# Nanobody substitutions against a Domibacillus DUF3942 protein

The target was a DUF3942 domain-containing protein from Domibacillus.

Target sequence: MEEWKSLLVERVSNIITSKRTTNFEEAALLFEMRFNMLTTEIVEKDASVIKIDRYDGKGASFSILHYQLDLLKTDKAIEVRIGTESNLETIAEVRFENGFAVVEVNTVNKKHYLSEKSIDALFKKAFSVLTKE

Starting nanobody, numbered sequentially rather than by an antibody scheme: QVQLVESGGGLVQPGRSLRLSCAASGYSFIIQYMAWYRQAPGKQRELVASIFGKDRTNYADSVKGRFTISRDNGKNTVYLQMNSLKPEDTAVYYCNVFSGSYWGQGTQVTVSS

Structure prediction before any mutation:
């Protein structure tokens, strides 16, 4: 059962990551780590098309060309917004509940642990426009 | 977990040079943002230099022309070459990665006669 063992490791790792993530700064770190992995080959070709900005514990922005994923800290949650600088849409929220960081996608009333997998899915939504035709 | 290992600090006379290094370990990918900050006693921590990717650099005005940030291609090691050191460069120098999220423990640089 190599696939079963791989799924077990993935699921337990997601729980561990979620439990270790306790605030905005730690969540933003996870997003930046995943963004670094996503964009390594792009940065090697031309770093000027990639931008990362952090706003003193209140926000973060991760850009490829004109498209971006933004984090905005609010009183209740971290909003995840995607689009362009002039046209951002909130697609999910990260909340800290019962000792876990959880993400809730706006169109589905389901919560997931904040994890490498759930963050990669959010970046995929943000940048999939660049992979169409 | 992630470890930042800083080295190269010390006591030097004005006009001399030091080279700081910081190795980040615990990753299988290339960290894009790496930076040096410093904090003198009684002052706020300030950016000294940053590098994004292989060569997109930024410097504080007070160190332009004297300090050079660089990194090994394909590795998570960042350097700060500090030339023409002045007493006002005396501070604890911190390695920073992930755009301010992760900090080293610091290395002391003291410039005095």
């Amino acid at each position: 059962m190599e696939e079963w063992k791989s799924l077990l490791v993935e699921r337990v790792s997601n729980i561990i990551t979620s439990k270790r993530t306790t605030n905005f700064e730690e969540a933003a770190l996870l997003f930046e780590m995943r963004f670094n992995m996503l964009t390594t080959e792009i940065v090697e070709k031309d770093a000027s098309v990639i931008k990362i900005d952090r706003y003193d514990g209140k926000g973060a922005s991760f850009s490829i060309l004109h498209y971006q994923l933004d984090l905005l800290k609010t009183d209740k949650a971290i909003e995840v917004r995607i689009g362009t600088e002039s046209n951002l849409e909130t697609i999910a929220e990260v909340r800290f509940e019962n000792g876990f960081a959880v993400v809730e996608v706006n169109t589905v009333n389901k919560k997931h642990y904040l994890s490498e997998k759930s963050i990669d899915a959010l970046f995929k939504k943000a940048f999939s426009v660049l992979t169409k035709e | 977990q992630v470890q930042l290992v800083e080295s190269g600090g010390g006591l030097v006379q004005p006009g001399r040079s030091l080279r700081l290094s910081c190795a980040a370990s615990g990753y299988s990918f290339i960290i894009q943002y790496m930076a040096w900050y410093r904090q003198a006693p009684g002052k706020q921590r300030e950016l000294v230099a940053s590098i994004f990717g292989k060569d997109r650099t930024n410097y504080a005005d007070s160190v332009k022309g004297r300090f050079t940030i660089s990194r090994d291609n394909g590795k998570n090691t960042v350097y700060l070459q500090m030339n023409s050191l002045k007493p006002e460069d005396t501070a604890v120098y911190y390695c920073n990665v992930f755009s301010g999220s992760y900090w080293g423990q610091g290395t002391q640089v003291t410039v005095s006669s």

All structures and outcomes below were predicted by computation, and none was confirmed by experiment.

## Design 1: R56H and F98L

In the binder's CDR2, R56 hydrogen-bonded to the backbone of target A47 and I50. In CDR3, F98 lay against target L29, E32 and M33 and made a backbone hydrogen bond to target R54. Replacing both was computed to be strongly unfavorable. No reliable binding pose emerged, and either smaller side chain could have been responsible.

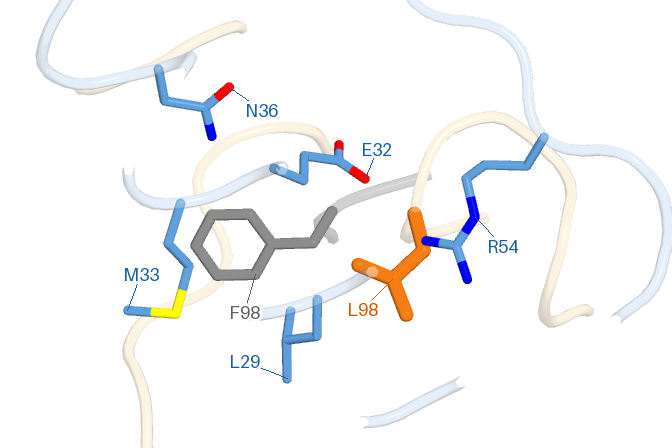
F98L beside target L29, E32, M33, N36 and R54, with the old side chain gray, the new one orange and target residues blue. These views use one predicted model apiece and draw its polar contacts as dashes; the discussion ignores those that don't recur across predictions.

## Design 2: I31K and S101R

I31 in CDR1 only grazed target N36, while S101 in CDR3 hydrogen-bonded to target R54. This pair was computed to be highly unfavorable. The binder's placement became uncertain, perhaps because one or both long, positive side chains fitted poorly.

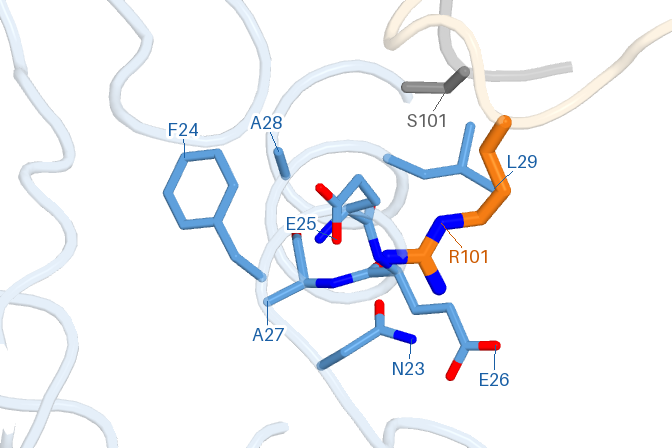
S101R laid onto the earlier design's pose, near target E25, E26, A28 and L29.

## Design 3: S101R

Here only S101, the hydrogen-bond partner of target R54, changed. The substitution was computed to be unfavorable relative to the start, and no dependable pose remained. An arginine close to another arginine plausibly brought crowding and charge repulsion.

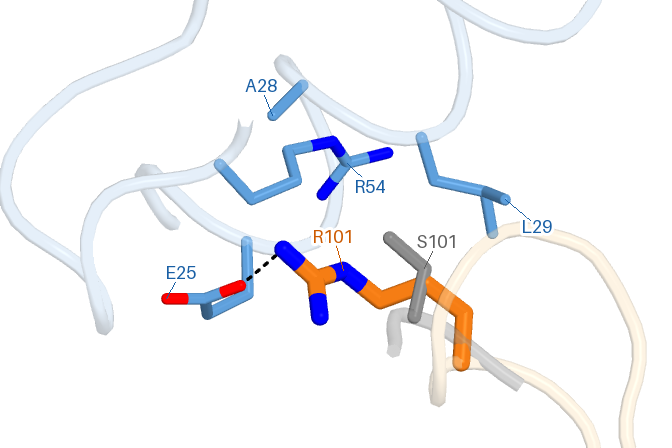
S101R with target E25, A28, L29 and R54.

## Design 4: I31F

I31, at the fringe of target N36, became an aromatic residue. The effect was computed to be strongly unfavorable, and the complex could not be modelled with confidence. The slight original contact did not explain so large a loss.

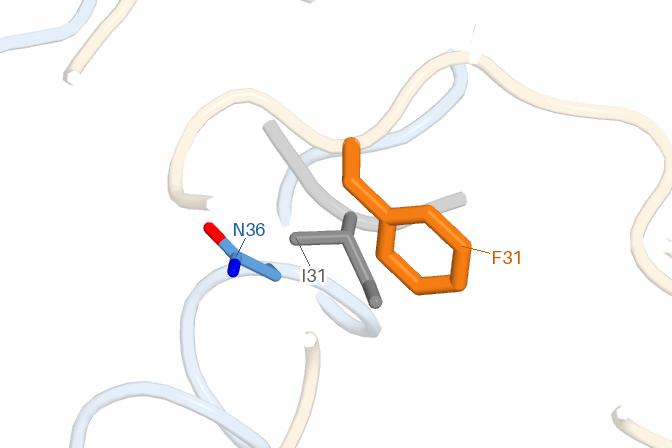
I31F next to target N36.

## Design 5: Q32N

Q32 in CDR1 hydrogen-bonded to target N36 and T39 and rested against target N36 and V43. Shortening it by one methylene was computed to be favorable, and Q32N was carried forward. N32 kept those contacts except a bond to the backbone of target N36, while binder I30 gained a backbone hydrogen bond to that residue. The shorter amide may have let the loop settle closer to the helix.

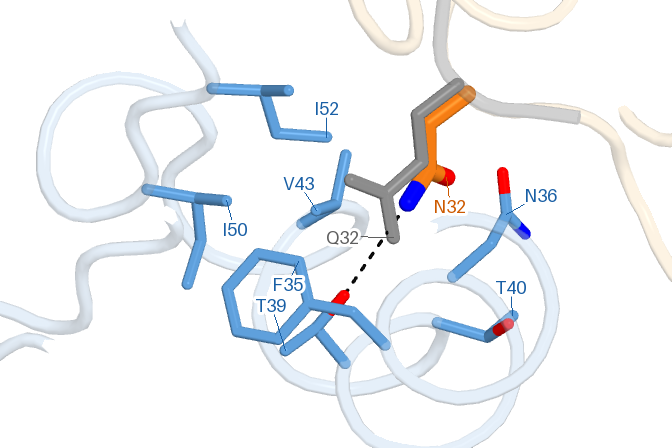
Q32N among target N36, T39, T40 and V43.

## Design 6: S99A

S99 in CDR3 bonded to target E32 through both backbone and side chain, and touched target R54. Removing its hydroxyl was computed to be very unfavorable. No credible pose survived, suggesting that the bond from hydroxyl to carboxylate helped anchor CDR3.

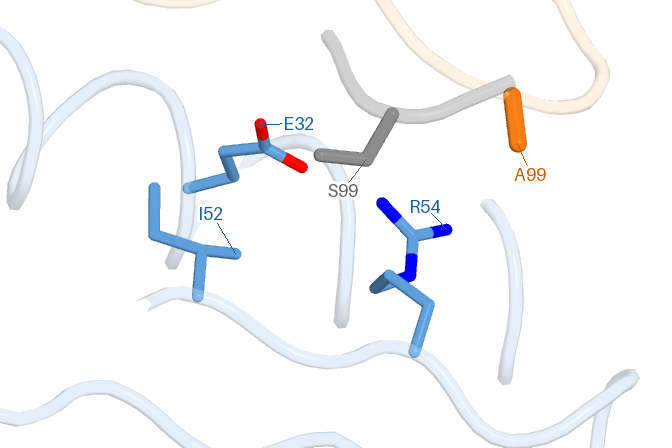
S99A laid onto the earlier design's pose, with target E32, I52 and R54.

## Design 7: G53K and F98V

G53 in CDR2 lightly brushed target V43, and F98 covered target L29, E32, M33 and N36. Together the substitutions were computed to be strongly unfavorable, leaving the binding mode unresolved. Lysine may have lacked room, or valine may have covered too little of the helix.

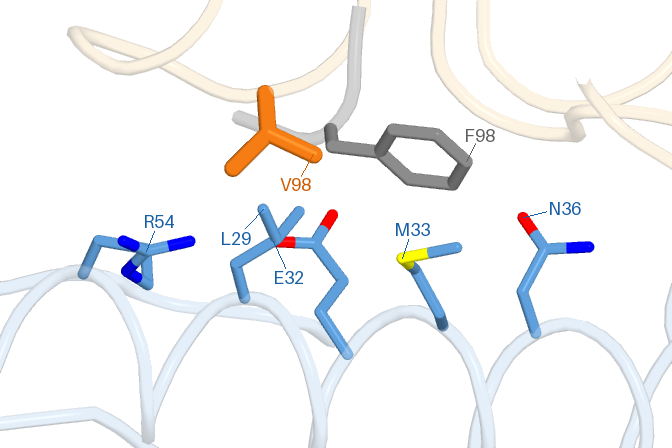
F98V laid onto the earlier design's pose, facing target L29, E32, M33 and N36.

## Design 8: I30F

I30 in CDR1 reached target N36 through a backbone hydrogen bond. Phenylalanine was computed to be roughly neutral and was not kept. F30 preserved that bond and touched target T40, and binder Y27 and N32 gained hydrogen bonds. However, binder F29 lost contact with target N36, and binder F52 with target I52, so gains and losses may have cancelled.

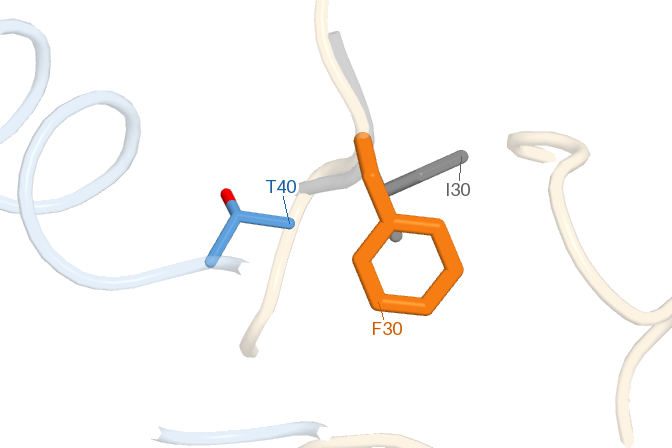
I30F beside target T40.

## Design 9: F29A, F52L, F98Y and S99R

F29 in CDR1 contacted target N36 and M37, and F52 in CDR2 sat on target V43, A47, I50 and I52. F98 and S99 held the region around target E32. The combination was computed to be highly unfavorable and gave no trustworthy pose. Losing the serine hydroxyl was a plausible contributor, as in design 6, but the effects could not be separated.

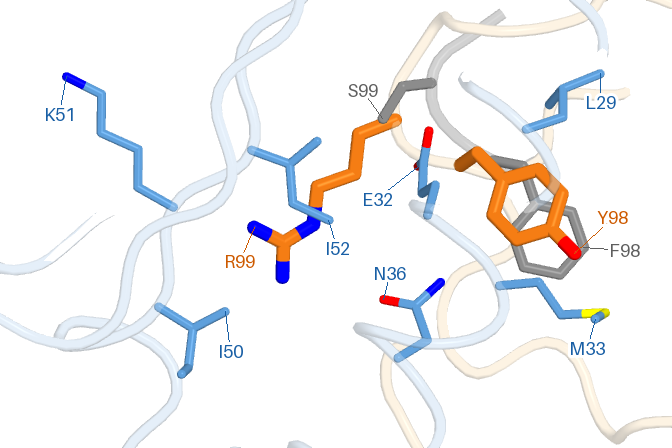
F98Y and S99R with target L29, E32, M33, N36 and I52.

## Design 10: G53D

G53, in marginal contact with target V43, became aspartate. This was computed to be strongly unfavorable, with no convincing placement of the binder. Since both variants with a side chain here fared badly, the loop may have needed glycine's small size or backbone freedom.

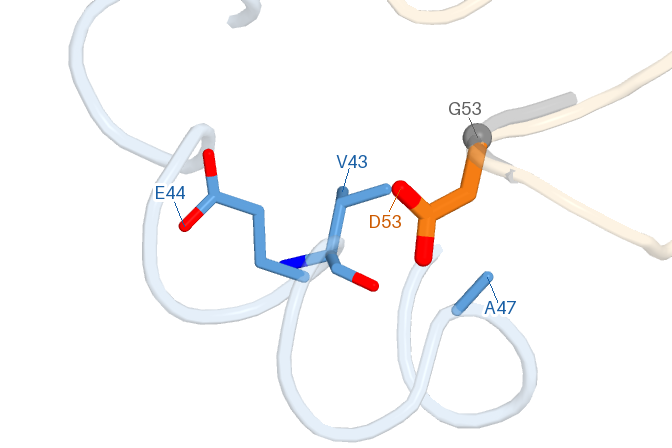
G53D laid onto the earlier design's pose, near target V43, E44 and A47.

## Design 11: F29P and Y33R

In CDR1, F29 leaned on target N36 and M37, while Y33 scarcely reached target E32 and N36. The pair was computed to be favorable and joined Q32N in the best design so far.

P29 touched only target M37, and R33 had no consistent partner. Nearby, binder Y27 gained packing and a hydrogen bond with target N36, plus a bond to the backbone of target M33. CDR2 lost its contact with target I52 and its bond to the backbone of target I50. Proline may have usefully stiffened CDR1, although neither substitution was tested alone.

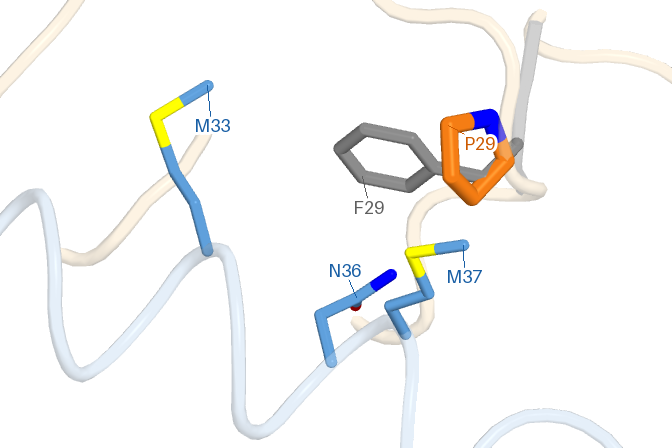
F29P with target M33, N36 and M37.

## Design 12: N32H and F98I

N32 hydrogen-bonded to target N36 and T39 and touched target V43, while F98 lay along the target helix from L29 to N36. Changing both was computed to be very unfavorable. The pose became unreliable, possibly because histidine was too bulky for the amide's site or isoleucine could not replace a flat ring.

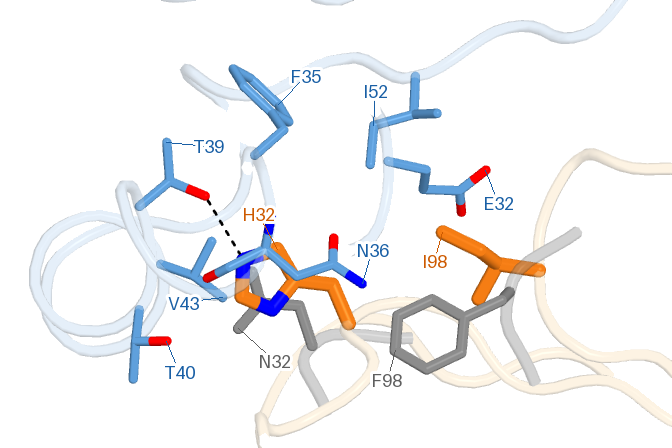
N32H and F98I among target E32, N36, T39 and V43.

## Design 13: F52L

F52 now rested on the hydrophobic patch of target V43, A47 and I50. Leucine by itself was computed to be strongly unfavorable. No well-defined complex resulted, and the smaller side chain may have underfilled the patch in this version of the binder.

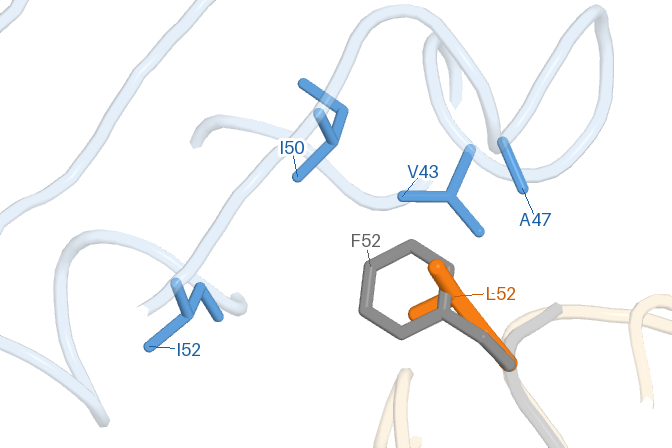
F52L facing target V43, A47, I50 and I52.

## Design 14: N32Q, R33Y, R56K and F98L

N32, bonded to target N36 and T39, and R33, without a stable partner, reverted to their starting identities. Also replaced were R56, which touched target A47 and S48 and bonded to the former's backbone, and F98 on the target helix. The set was computed to be highly unfavorable and yielded no secure pose. Undoing Q32N or removing the F98 ring could each have contributed.

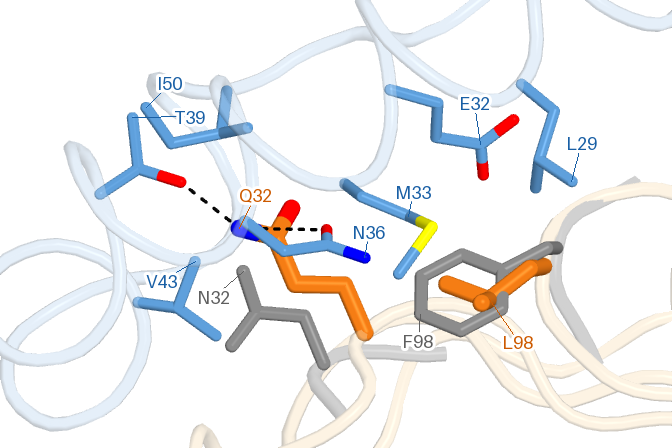
N32Q and F98L with target L29, E32, M33, N36, T39 and V43.

## Design 15: Y27W, F52L, R56L and N58E

Y27 lay against target M33 and N36 and hydrogen-bonded to both. In CDR2, F52 covered target V43, A47 and I50, R56 engaged target A47 and S48, and N58 had no lasting contact. These substitutions were computed to be favorable, and all four entered the best design so far.

W27 traded the tyrosine's hydrogen bonds for packing across target M33 and M37, whose flexible, sulfur-containing side chains suit a broad ring. L52 and L56 kept their predecessors' packing partners, and E58 remained unengaged. Binder N32 exchanged its bond to the side chain of target N36 for bonds to that residue's backbone and to target T40, while binder R33 bonded to the backbone of target I52. Given design 13, the accompanying changes apparently accommodated or outweighed F52L.

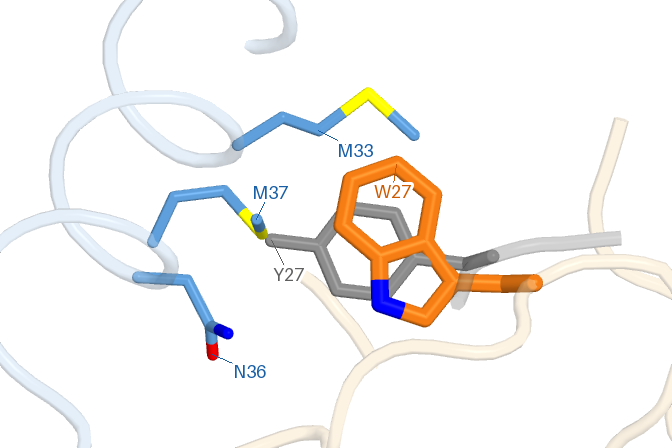
Y27W beside target M33, N36 and M37.

## Design 16: I31F

I31 still only skimmed target N36 when phenylalanine was tried in this newer background. The change was computed to be strongly unfavorable. F31 gained no contact, binder W27 lost both target methionines, and binder R33 lost its bond to target I52. Position 31 therefore probably mattered by shaping CDR1.

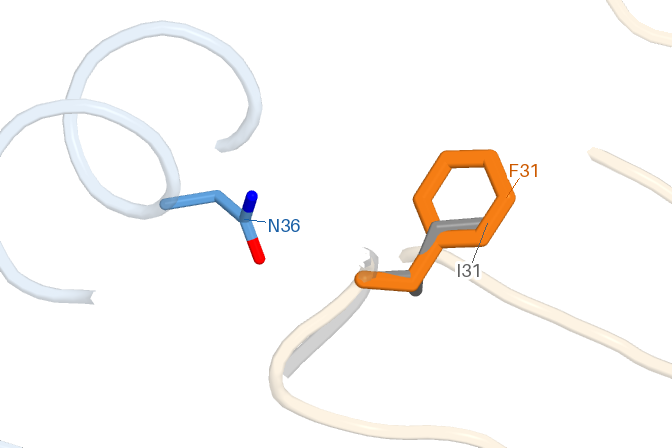
I31F near target N36.

## Design 17: F98V and S99D

F98 contacted target L29, E32, M33 and N36, and S99 bonded to target E32 while touching target R54. The double substitution was computed to be very unfavorable, and the binder could not be placed reliably. Aspartate may have repelled target E32, compounding the loss of the ring.

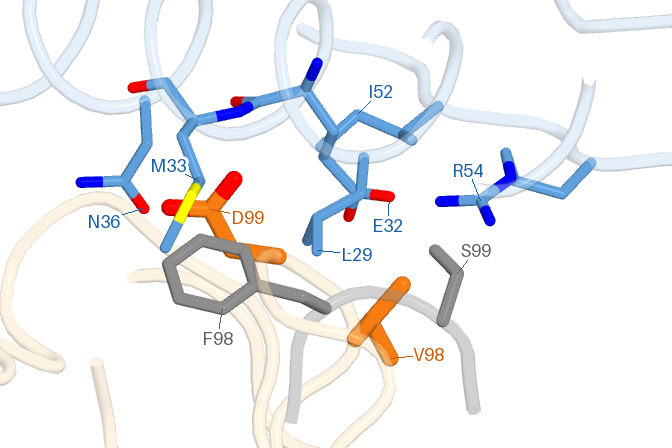
F98V and S99D laid onto the earlier design's pose, with target L29, E32, M33, N36 and R54.

## Design 18: W27Y and N32Q

W27 spanned target M33 and M37, and N32 hydrogen-bonded to target N36, T39 and T40. Restoring both starting residues was computed to be strongly unfavorable. Y27 recovered its hydrogen bonds but left target M37, and Q32 lacked the bonds to target T39 and the backbone of target N36. Binder R33 lost its bond to target I52, and binder L52 and Y102 lost packing against target V43 and M33, respectively. Such scattered losses suggested that the whole binder had shifted.

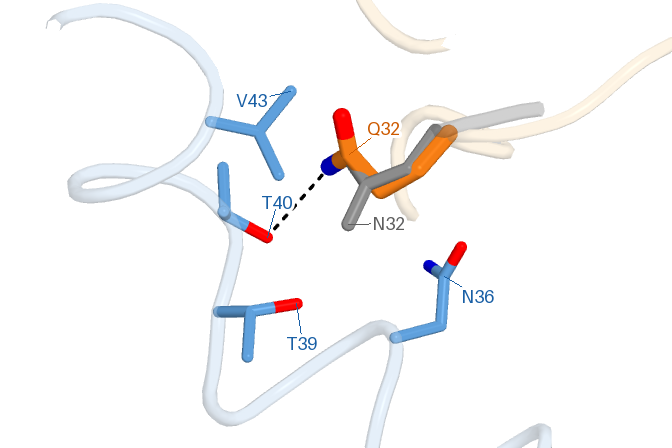
N32Q among target N36, T39, T40 and V43.

## The final design and what the predictions favored

Design 15 was the best overall, carrying Y27W, F29P, Q32N, Y33R, F52L, R56L and N58E. It was computed to be far more favorable than the start, with a confidently predicted interface.

Final sequence: QVQLVESGGGLVQPGRSLRLSCAASGWSPIINRMAWYRQAPGKQRELVASILGKDLTEYADSVKGRFTISRDNGKNTVYLQMNSLKPEDTAVYYCNVFSGSYWGQGTQVTVSS

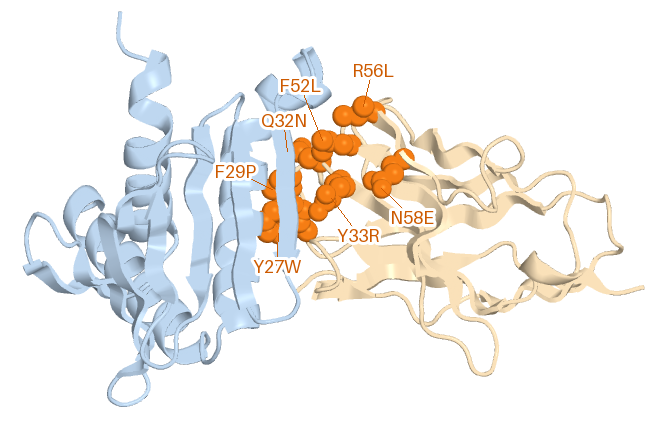
The final complex, with the target pale blue, the binder pale orange and side chains that differ from the start as orange spheres.

In CDR1, the predictions favored a short amide at position 32, bonding to target N36, T39 and T40. They also favored W27 over target M33 and M37, P29 beside it, and R33 at the backbone of target I52, though only within combinations. The same caveat applied to the CDR2 leucines at 52 and 56, which covered target V43, A47, S48 and I50.

In CDR3, the preferred residues were small, hydroxyl-bearing serines at 99 and 101, facing target E32 and R54, with aromatic F98 and the never-varied Y102 against target L29 and M33. Every design that replaced F98 fared much worse, although it was never changed alone.

The predictions argued against phenylalanine or lysine at binder position 31, a charged side chain at 53, loss of the hydroxyl at 99, arginine at 101, and F52L without accompanying changes.